# Substitutions in an antibody Fv directed at FliL

A phenylalanine projects from a strand of the flagellar protein FliL of Dissulfurispira sp., with a lysine close by on either side in the sequence. The site examined here ran from this aromatic residue across a neighbouring strand to a helix. The binder was an antibody Fv. All structures and effects came from calculation, and none was measured at the bench.

Target sequence, possibly a single domain: MQLDPFITNIGSGKRFLKFSISIELSTPAMAEKAKAKTGMIRDAIIMLITSKTPDDVSSSEGKQQLKDELVTRLNQILGEDSIKNIYFTDFVMQ

Starting Fv: VH: QVQLQESGPGLVKPSETLSLTCSISGVSLSSAIWSWIRQSPGKGLEWIGYIVVGGNANYNPSLKSRLTISVDTSKNQFSLKITSVTAADTAVYYCASIDFDISGALAYWGQGTPVTVSS VL: EIVLTQSPATLSVSPGGRASLSCRASQSIGTKLSWYQQKPGQAPRLVIYGASNRATDISPRFSGSRSGTDFNLTISRMQSGDFAVYFCQQSKSDPYTFGQGTKLEIK

Modelled complex:
Amino acid sequence: MQLDPFITNIGSGKRFLKFSISIELSTPAMAEKAKAKTGMIRDAIIMLITSKTPDDVSSSEGKQQLKDELVTRLNQILGEDSIKNIYFTDFVMQ
Amino acid sequence: QVQLQESGPGLVKPSETLSLTCSISGVSLSSAIWSWIRQSPGKGLEWIGYIVVGGNANYNPSLKSRLTISVDTSKNQFSLKITSVTAADTAVYYCASIDFDISGALAYWGQGTPVTVSS
Amino acid sequence: EIVLTQSPATLSVSPGGRASLSCRASQSIGTKLSWYQQKPGQAPRLVIYGASNRATDISPRFSGSRSGTDFNLTISRMQSGDFAVYFCQQSKSDPYTFGQGTKLEIK
């Protein structure tokens, strides 16, 4: 399930982070539930991303930690074990 | 299709607050940087500011003390307020998207809404 | 703040002719300059971004170039729809700024 791109501030509010997320659902049946909750999912992603600093997301380790936190947060929205994995299909800081 | 549409009163009295809304369709607010621009005979095109969902507004310093730009994700809208308006605020107001994949150019524009400040 | 100075203020060109519009930045902006076309009663329309790249659905008759802080928009084989006001705009630093415009009119 590919989400529309995101752009938001990171750090002091002068830097932009543009990223795209693909969600791997545990079953095809979850696709309708996830689609119906796209607004809540996008809001949760923005809230988590804007809590990070540029340093938090600059490294491979930082990006992996962010993916793990996203999976946890989205499973709270959709139900346990709904999200198998999250992929950043684009991730650009300016 | 991404579409932007300005709305608000065309006439505002001096010293009152100008309030405009931009309605977006075809894309989520969190997918772009959203900006207000105005155009007047005296100052030409003037950048007012921009905002992202989950971020802070950035304002033109010459107007900053009178500006509020905000988002309403439930309505897929963003808005502009300018307090204490004068005749110098008479302009056509545009909303637009900034796209930094194209070097920060203003990719999509609303049609513009004329605002006159007059007693 | 970065000042963009456009010249000339008005340019008269015969149909089928060639127009060259200038925009000079008061300091370095790299390639973060865009050009917009505005017809009467309409919003500006993006023509060139990143100094030299044509926007979607813009004719190859439009060309942008940069030399240092000097930027040019060139329109070859002028057609009736090309007579408009053209603005440059920088997106390097806040506040984003526009040139004052060049009116391109029929000779």

Residues are numbered sequentially along each chain. Binder residues are marked VH or VL, and unmarked residues belong to FliL. Each variant was made from, and compared with, the best design so far, called the incumbent.

## 1. VH V53I

VH V53, in CDR-H2, hydrogen-bonded through its backbone to T8. When isoleucine was introduced, predicted binding declined. No reliable pose emerged, so the cost of this small enlargement went unexplained.

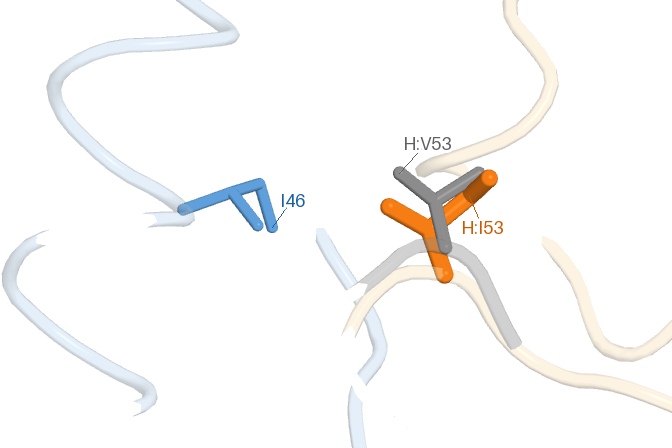
VH V53I beside I46, with the old side chain in gray, the new one in orange and the target residue in blue. Here and below, any dashes link polar atoms that lie close in one sampled model; a bond that most other predictions lack is treated as absent in the text.

## 2. VH F100V

VH F100, in CDR-H3, rested against I7, K18 and Q94. Carrying valine there, the binder was expected to attach far less firmly. Its placement was uncertain, but a short, branched side chain probably could not span the strand residues that the ring had reached.

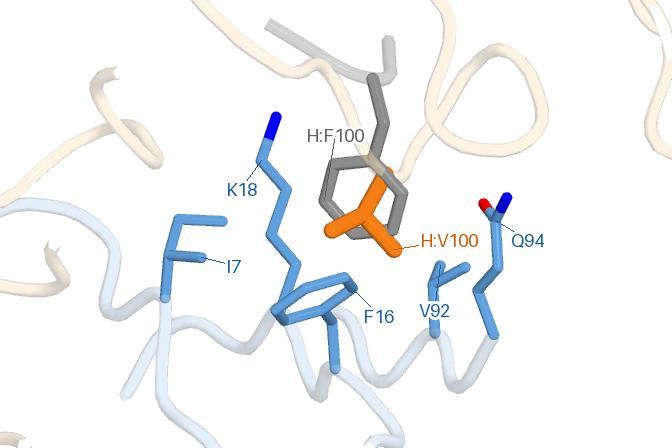
VH F100V with I7, F16, K18, V92 and Q94.

## 3. VH G55N

VH G55, in CDR-H2, only grazed T8 and N9. Given asparagine, the expected binding was diminished. No dependable structure resulted. The loop may have needed the small size of glycine or its unusual backbone freedom.

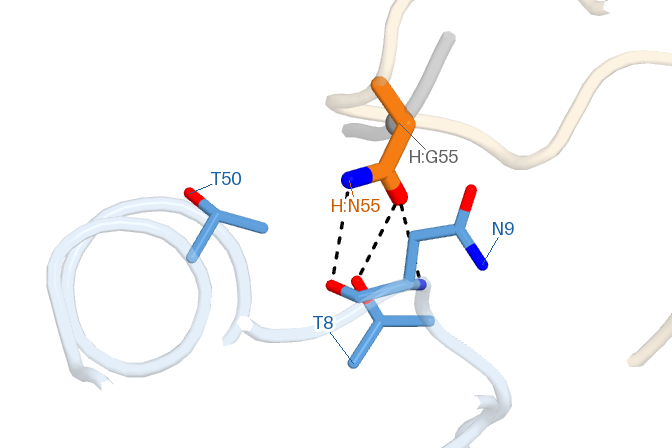
VH G55N near T8, N9 and T50.

## 4. VH V52L/D101R

VH V52, in CDR-H2, lay against T8, N9 and F16, while VH D101, in CDR-H3, formed a salt bridge with K18. With leucine and arginine in their places, modelled affinity was lowered. The new contacts could not be established. Crowding by leucine and repulsion between arginine and K18 were both plausible, and this variant did not separate them.

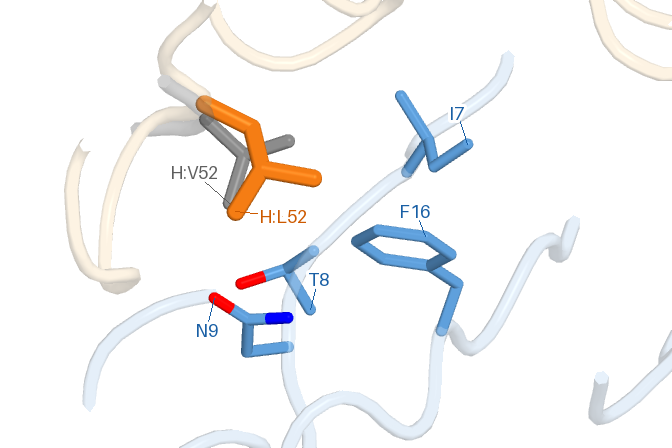
VH V52L with I7, T8, N9 and F16.

## 5. VH F100S

Serine replaced the VH F100 ring that covered I7, K18 and Q94. The variant was predicted to underperform the incumbent, and it gave no trustworthy pose. Loss of aromatic packing would fit both this result and that of valine, although it did not explain why valine fared worse.

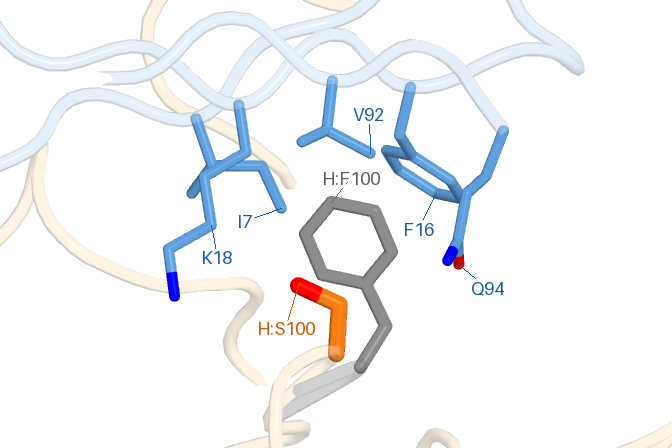
VH F100S laid onto the incumbent's pose, with I7, F16, K18, V92 and Q94.

## 6. VH V52Y/VL D94Y

Tyrosines replaced VH V52, which contacted T8, N9 and F16, and VL D94, a CDR-L3 residue that brushed K14. As a result, computed affinity decreased sharply. The complex could not be modelled with confidence. Both variants that enlarged VH V52 had lost ground, suggesting limited room, but each carried a second substitution that might have been responsible.

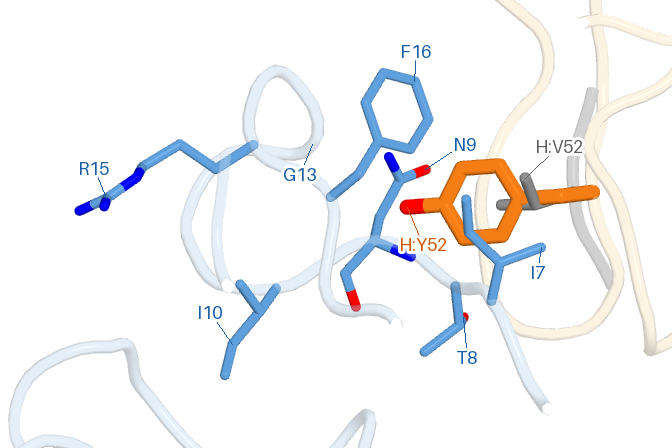
VH V52Y laid onto the incumbent's pose, with target residues including I7, T8, N9 and F16.

## 7. VH S28F/G54Q

VH S28, in CDR-H1, touched and hydrogen-bonded to R42, and VH G54, in CDR-H2, skimmed T8, I46 and T50. When phenylalanine and glutamine were introduced, predicted binding improved, and this variant became the incumbent.

VH F28 lay against T38 and R42 on the helix. VH Q54 contacted T8 and N9 and hydrogen-bonded to T50 and the N9 backbone. VH N56 gained a hydrogen bond to N9, while T8 lost its packing with VH V52 and its bond to the VH V53 backbone. Either the added nonpolar surface or the new polar contacts could have accounted for the gain.

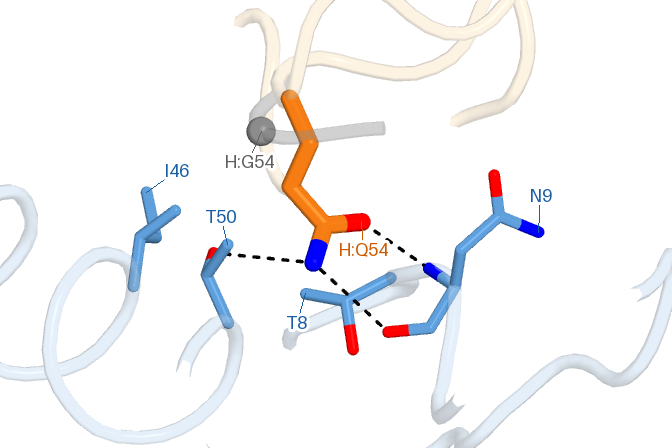
VH G54Q with T8, N9, I46 and T50.

## 8. VH F28L

The ring of VH F28 covered T38 and R42. Carrying leucine instead, the binder was predicted to attach much less firmly. No reliable pose was obtained. Hydrophobicity alone was apparently insufficient, perhaps because a flat ring lies along an arginine side chain better than a branched group does.

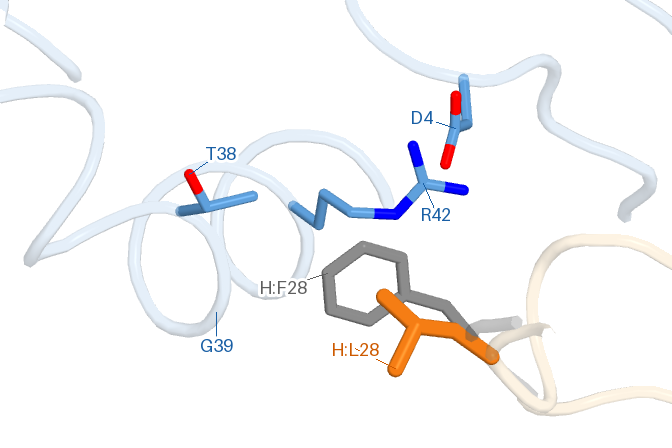
VH F28L with D4, T38, G39 and R42.

## 9. VH V53I

In the new incumbent, VH V53 leaned on I46. Given isoleucine in this background, expected binding was diminished.

VH I53 reached both T8 and I46. Its neighbour VH Q54 exchanged packing against T8 for T50 and lost its bond to the N9 backbone, and a salt bridge between VL D94 and K14 disappeared. Isoleucine had now been disfavored in both backgrounds, possibly because its extra bulk disturbed the seating of CDR-H2.

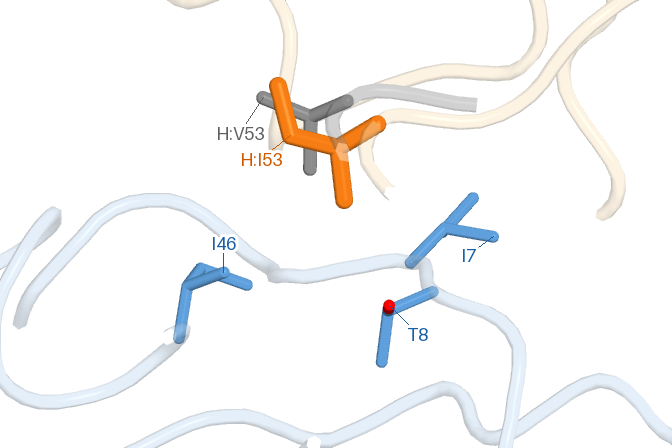
VH V53I with I7, T8 and I46.

## 10. VH S31R

VH S31, in CDR-H1, hydrogen-bonded to R42 and the P5 backbone. With arginine there, modelled affinity was lowered relative to the incumbent.

VH R31 lay against D4 and P5 but lacked the serine's hydrogen bonds and brought a positive charge near K18. VH F28 gained contact with G39, and the VL D94 bridge to K14 was lost. Missing bonds and charge repulsion probably outweighed the added packing.

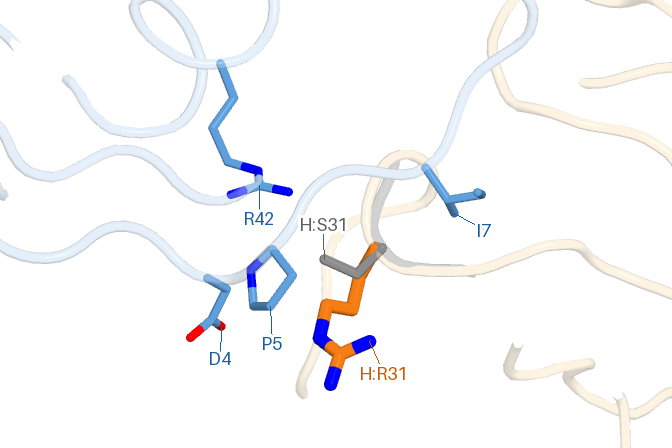
VH S31R with D4, P5, I7 and R42.

## 11. VH D101R

Arginine replaced VH D101, the salt-bridge partner of K18, this time as a lone substitution. The variant was predicted to underperform the incumbent by a wide margin. Its geometry remained unresolved, but turning an attractive charge pair into a repulsive one was the likely cause.

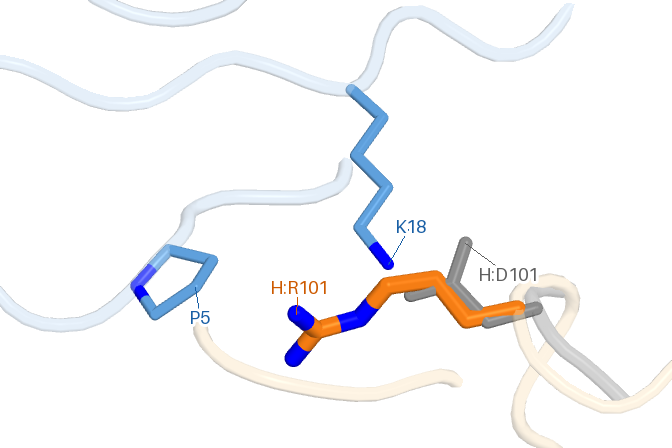
VH D101R with P5 and K18.

## 12. VH Y50L

VH Y50, in CDR-H2, packed against F16. As a result of its replacement by leucine, computed affinity decreased.

VH L50 scarcely reached F16, and the loop's contacts shifted. VH V52 and the VH V53 backbone re-engaged T8, while VH Q54 took over I46 from VH V53 and released T8 and the N9 backbone. Reduced aromatic contact with F16 was the simplest interpretation.

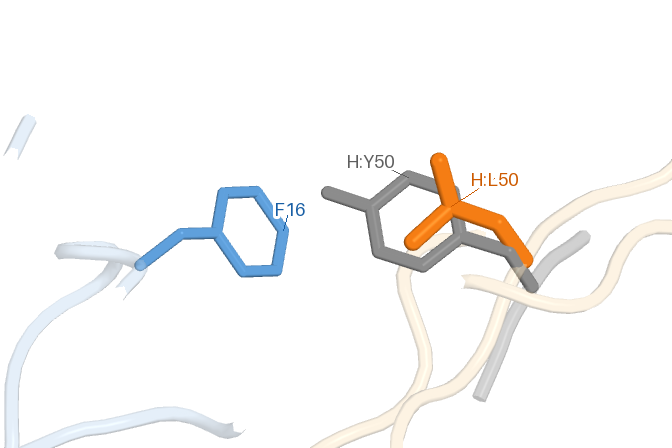
VH Y50L beside F16.

## 13. VH D101N

VH D101 paired with K18, and asparagine offered a similar shape without the charge. When it was introduced, predicted binding declined.

VH N101 still touched K18 and hydrogen-bonded to it, but the salt bridge was gone, as was that between VL D94 and K14. Together with the larger loss for arginine, this suggested a preference for negative over neutral, and neutral over positive.

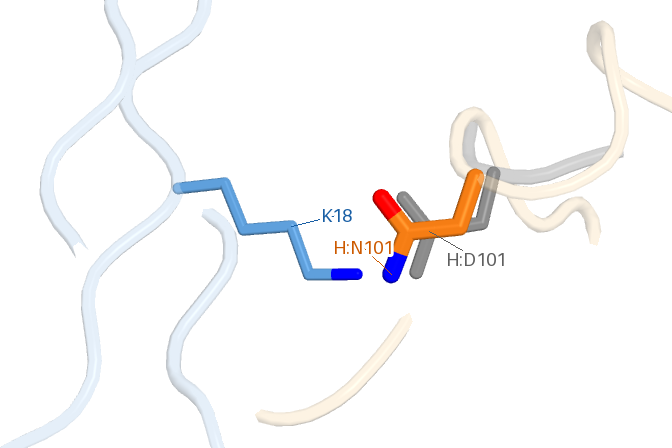
VH D101N beside K18.

## 14. VH F28S/S31D

VH F28 rested on T38 and R42, and VH S31 bonded to R42 and the P5 backbone. Carrying serine and aspartate at these respective positions, the binder was expected to attach far less firmly. No credible pose was found. Removing the ring probably cost packing, and aspartate may have been repelled by D4, but their shares of the loss were unknown.

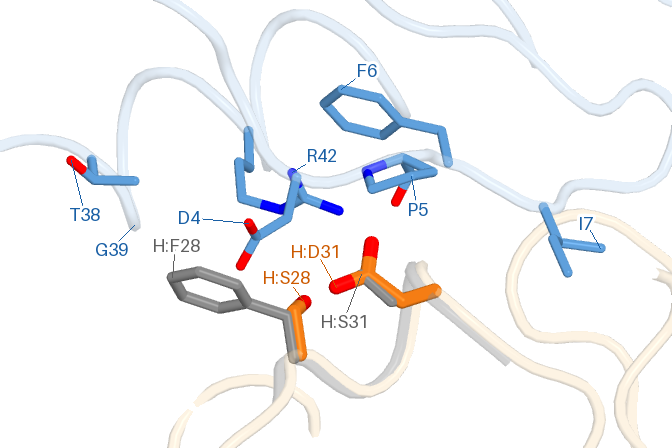
VH F28S/S31D laid onto the incumbent's pose, with target residues including D4, P5, T38 and R42.

## 15. VH Q54G

VH Q54 contacted T8 and N9 and hydrogen-bonded to T50 and the N9 backbone. Given the original glycine, expected binding was improved, and the variant became the incumbent.

VH G54 made only glancing contact, but T8 regained its packing with VH V52 and its bond to the VH V53 backbone. VH N56 now bonded to N9 through its backbone. A close fit of the loop to the strand was apparently worth more than the glutamine's bonds. This design differed from the start only by VH S28F, which identified that substitution as the favorable part of variant 7.

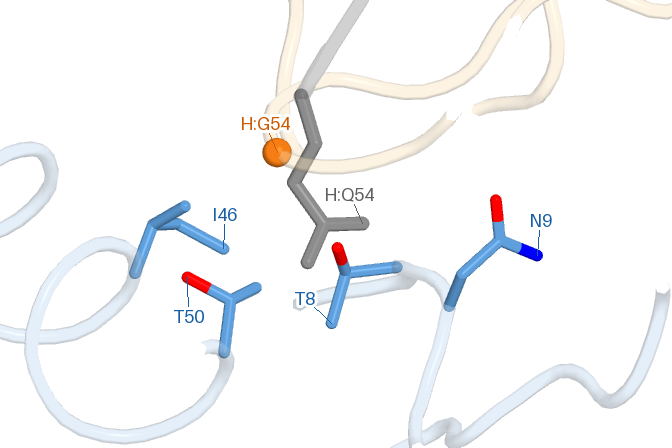
VH Q54G with T8, N9, I46 and T50.

## 16. VH G104F

VH G104, in CDR-H3, had no consistent contact with FliL. With phenylalanine there, modelled affinity was raised, and the substitution was kept.

VH F104 settled against F16. VH F100 added contacts with F16 and V92, and VH D101 gained packing against K18, although the VH N56 backbone bond to N9 was lost. The new ring probably filled unused space beside F16 and helped seat the rest of CDR-H3.

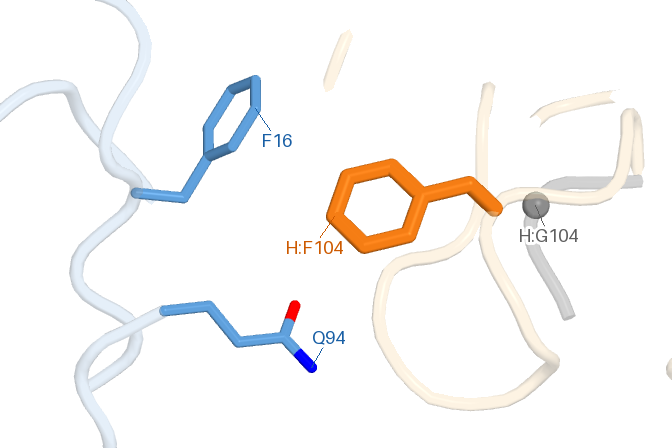
VH G104F with F16 and Q94.

## The resulting design and the preferences of the site

The best design was variant 16, which carried VH S28F/G104F and an unchanged VL. It was predicted to bind far better than the starting Fv, with moderate confidence in the modelled interface.

Final Fv: VH: QVQLQESGPGLVKPSETLSLTCSISGVFLSSAIWSWIRQSPGKGLEWIGYIVVGGNANYNPSLKSRLTISVDTSKNQFSLKITSVTAADTAVYYCASIDFDISFALAYWGQGTPVTVSS VL: EIVLTQSPATLSVSPGGRASLSCRASQSIGTKLSWYQQKPGQAPRLVIYGASNRATDISPRFSGSRSGTDFNLTISRMQSGDFAVYFCQQSKSDPYTFGQGTKLEIK

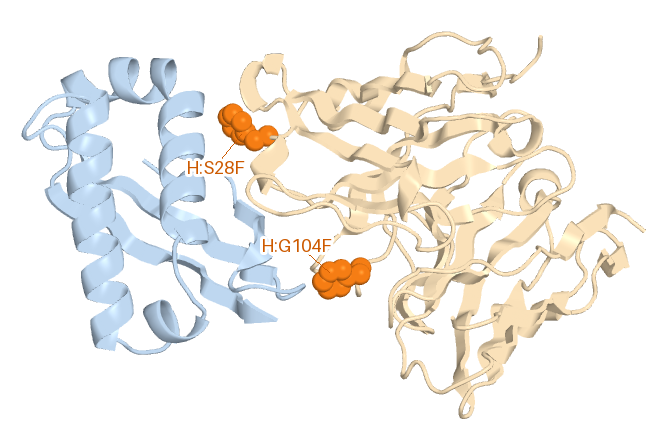
The whole final complex, with FliL in pale blue, the Fv in pale orange and the side chains that differ from the start as orange spheres.

The predictions favored aromatic side chains on both the helix and the strands. Phenylalanine at VH 28 covered T38 and R42 and, in the final model, D4. VH Y50, VH F100 and VH F104 gathered around F16, supported by VH I33 and VH V52.

Between these patches, the favored design kept small residues close to the target backbone. VH S30 and VH S31 bonded to the main chain at I7 and P5, respectively, and both bonded to R42. Valine at VH 53 and glycines at VH 54 and VH 55 were preferred beside T8 and N9. An acidic residue was favored at VH 101, opposite K18. VL D94 paired with K14 and framework VH T73 bonded to D43, though neither was tested alone.

The changes to avoid, by these predictions, were replacing the interface rings with aliphatic or small side chains, placing positive charge near K18, and adding bulk at VH 53 to 55, even where it brought new hydrogen bonds.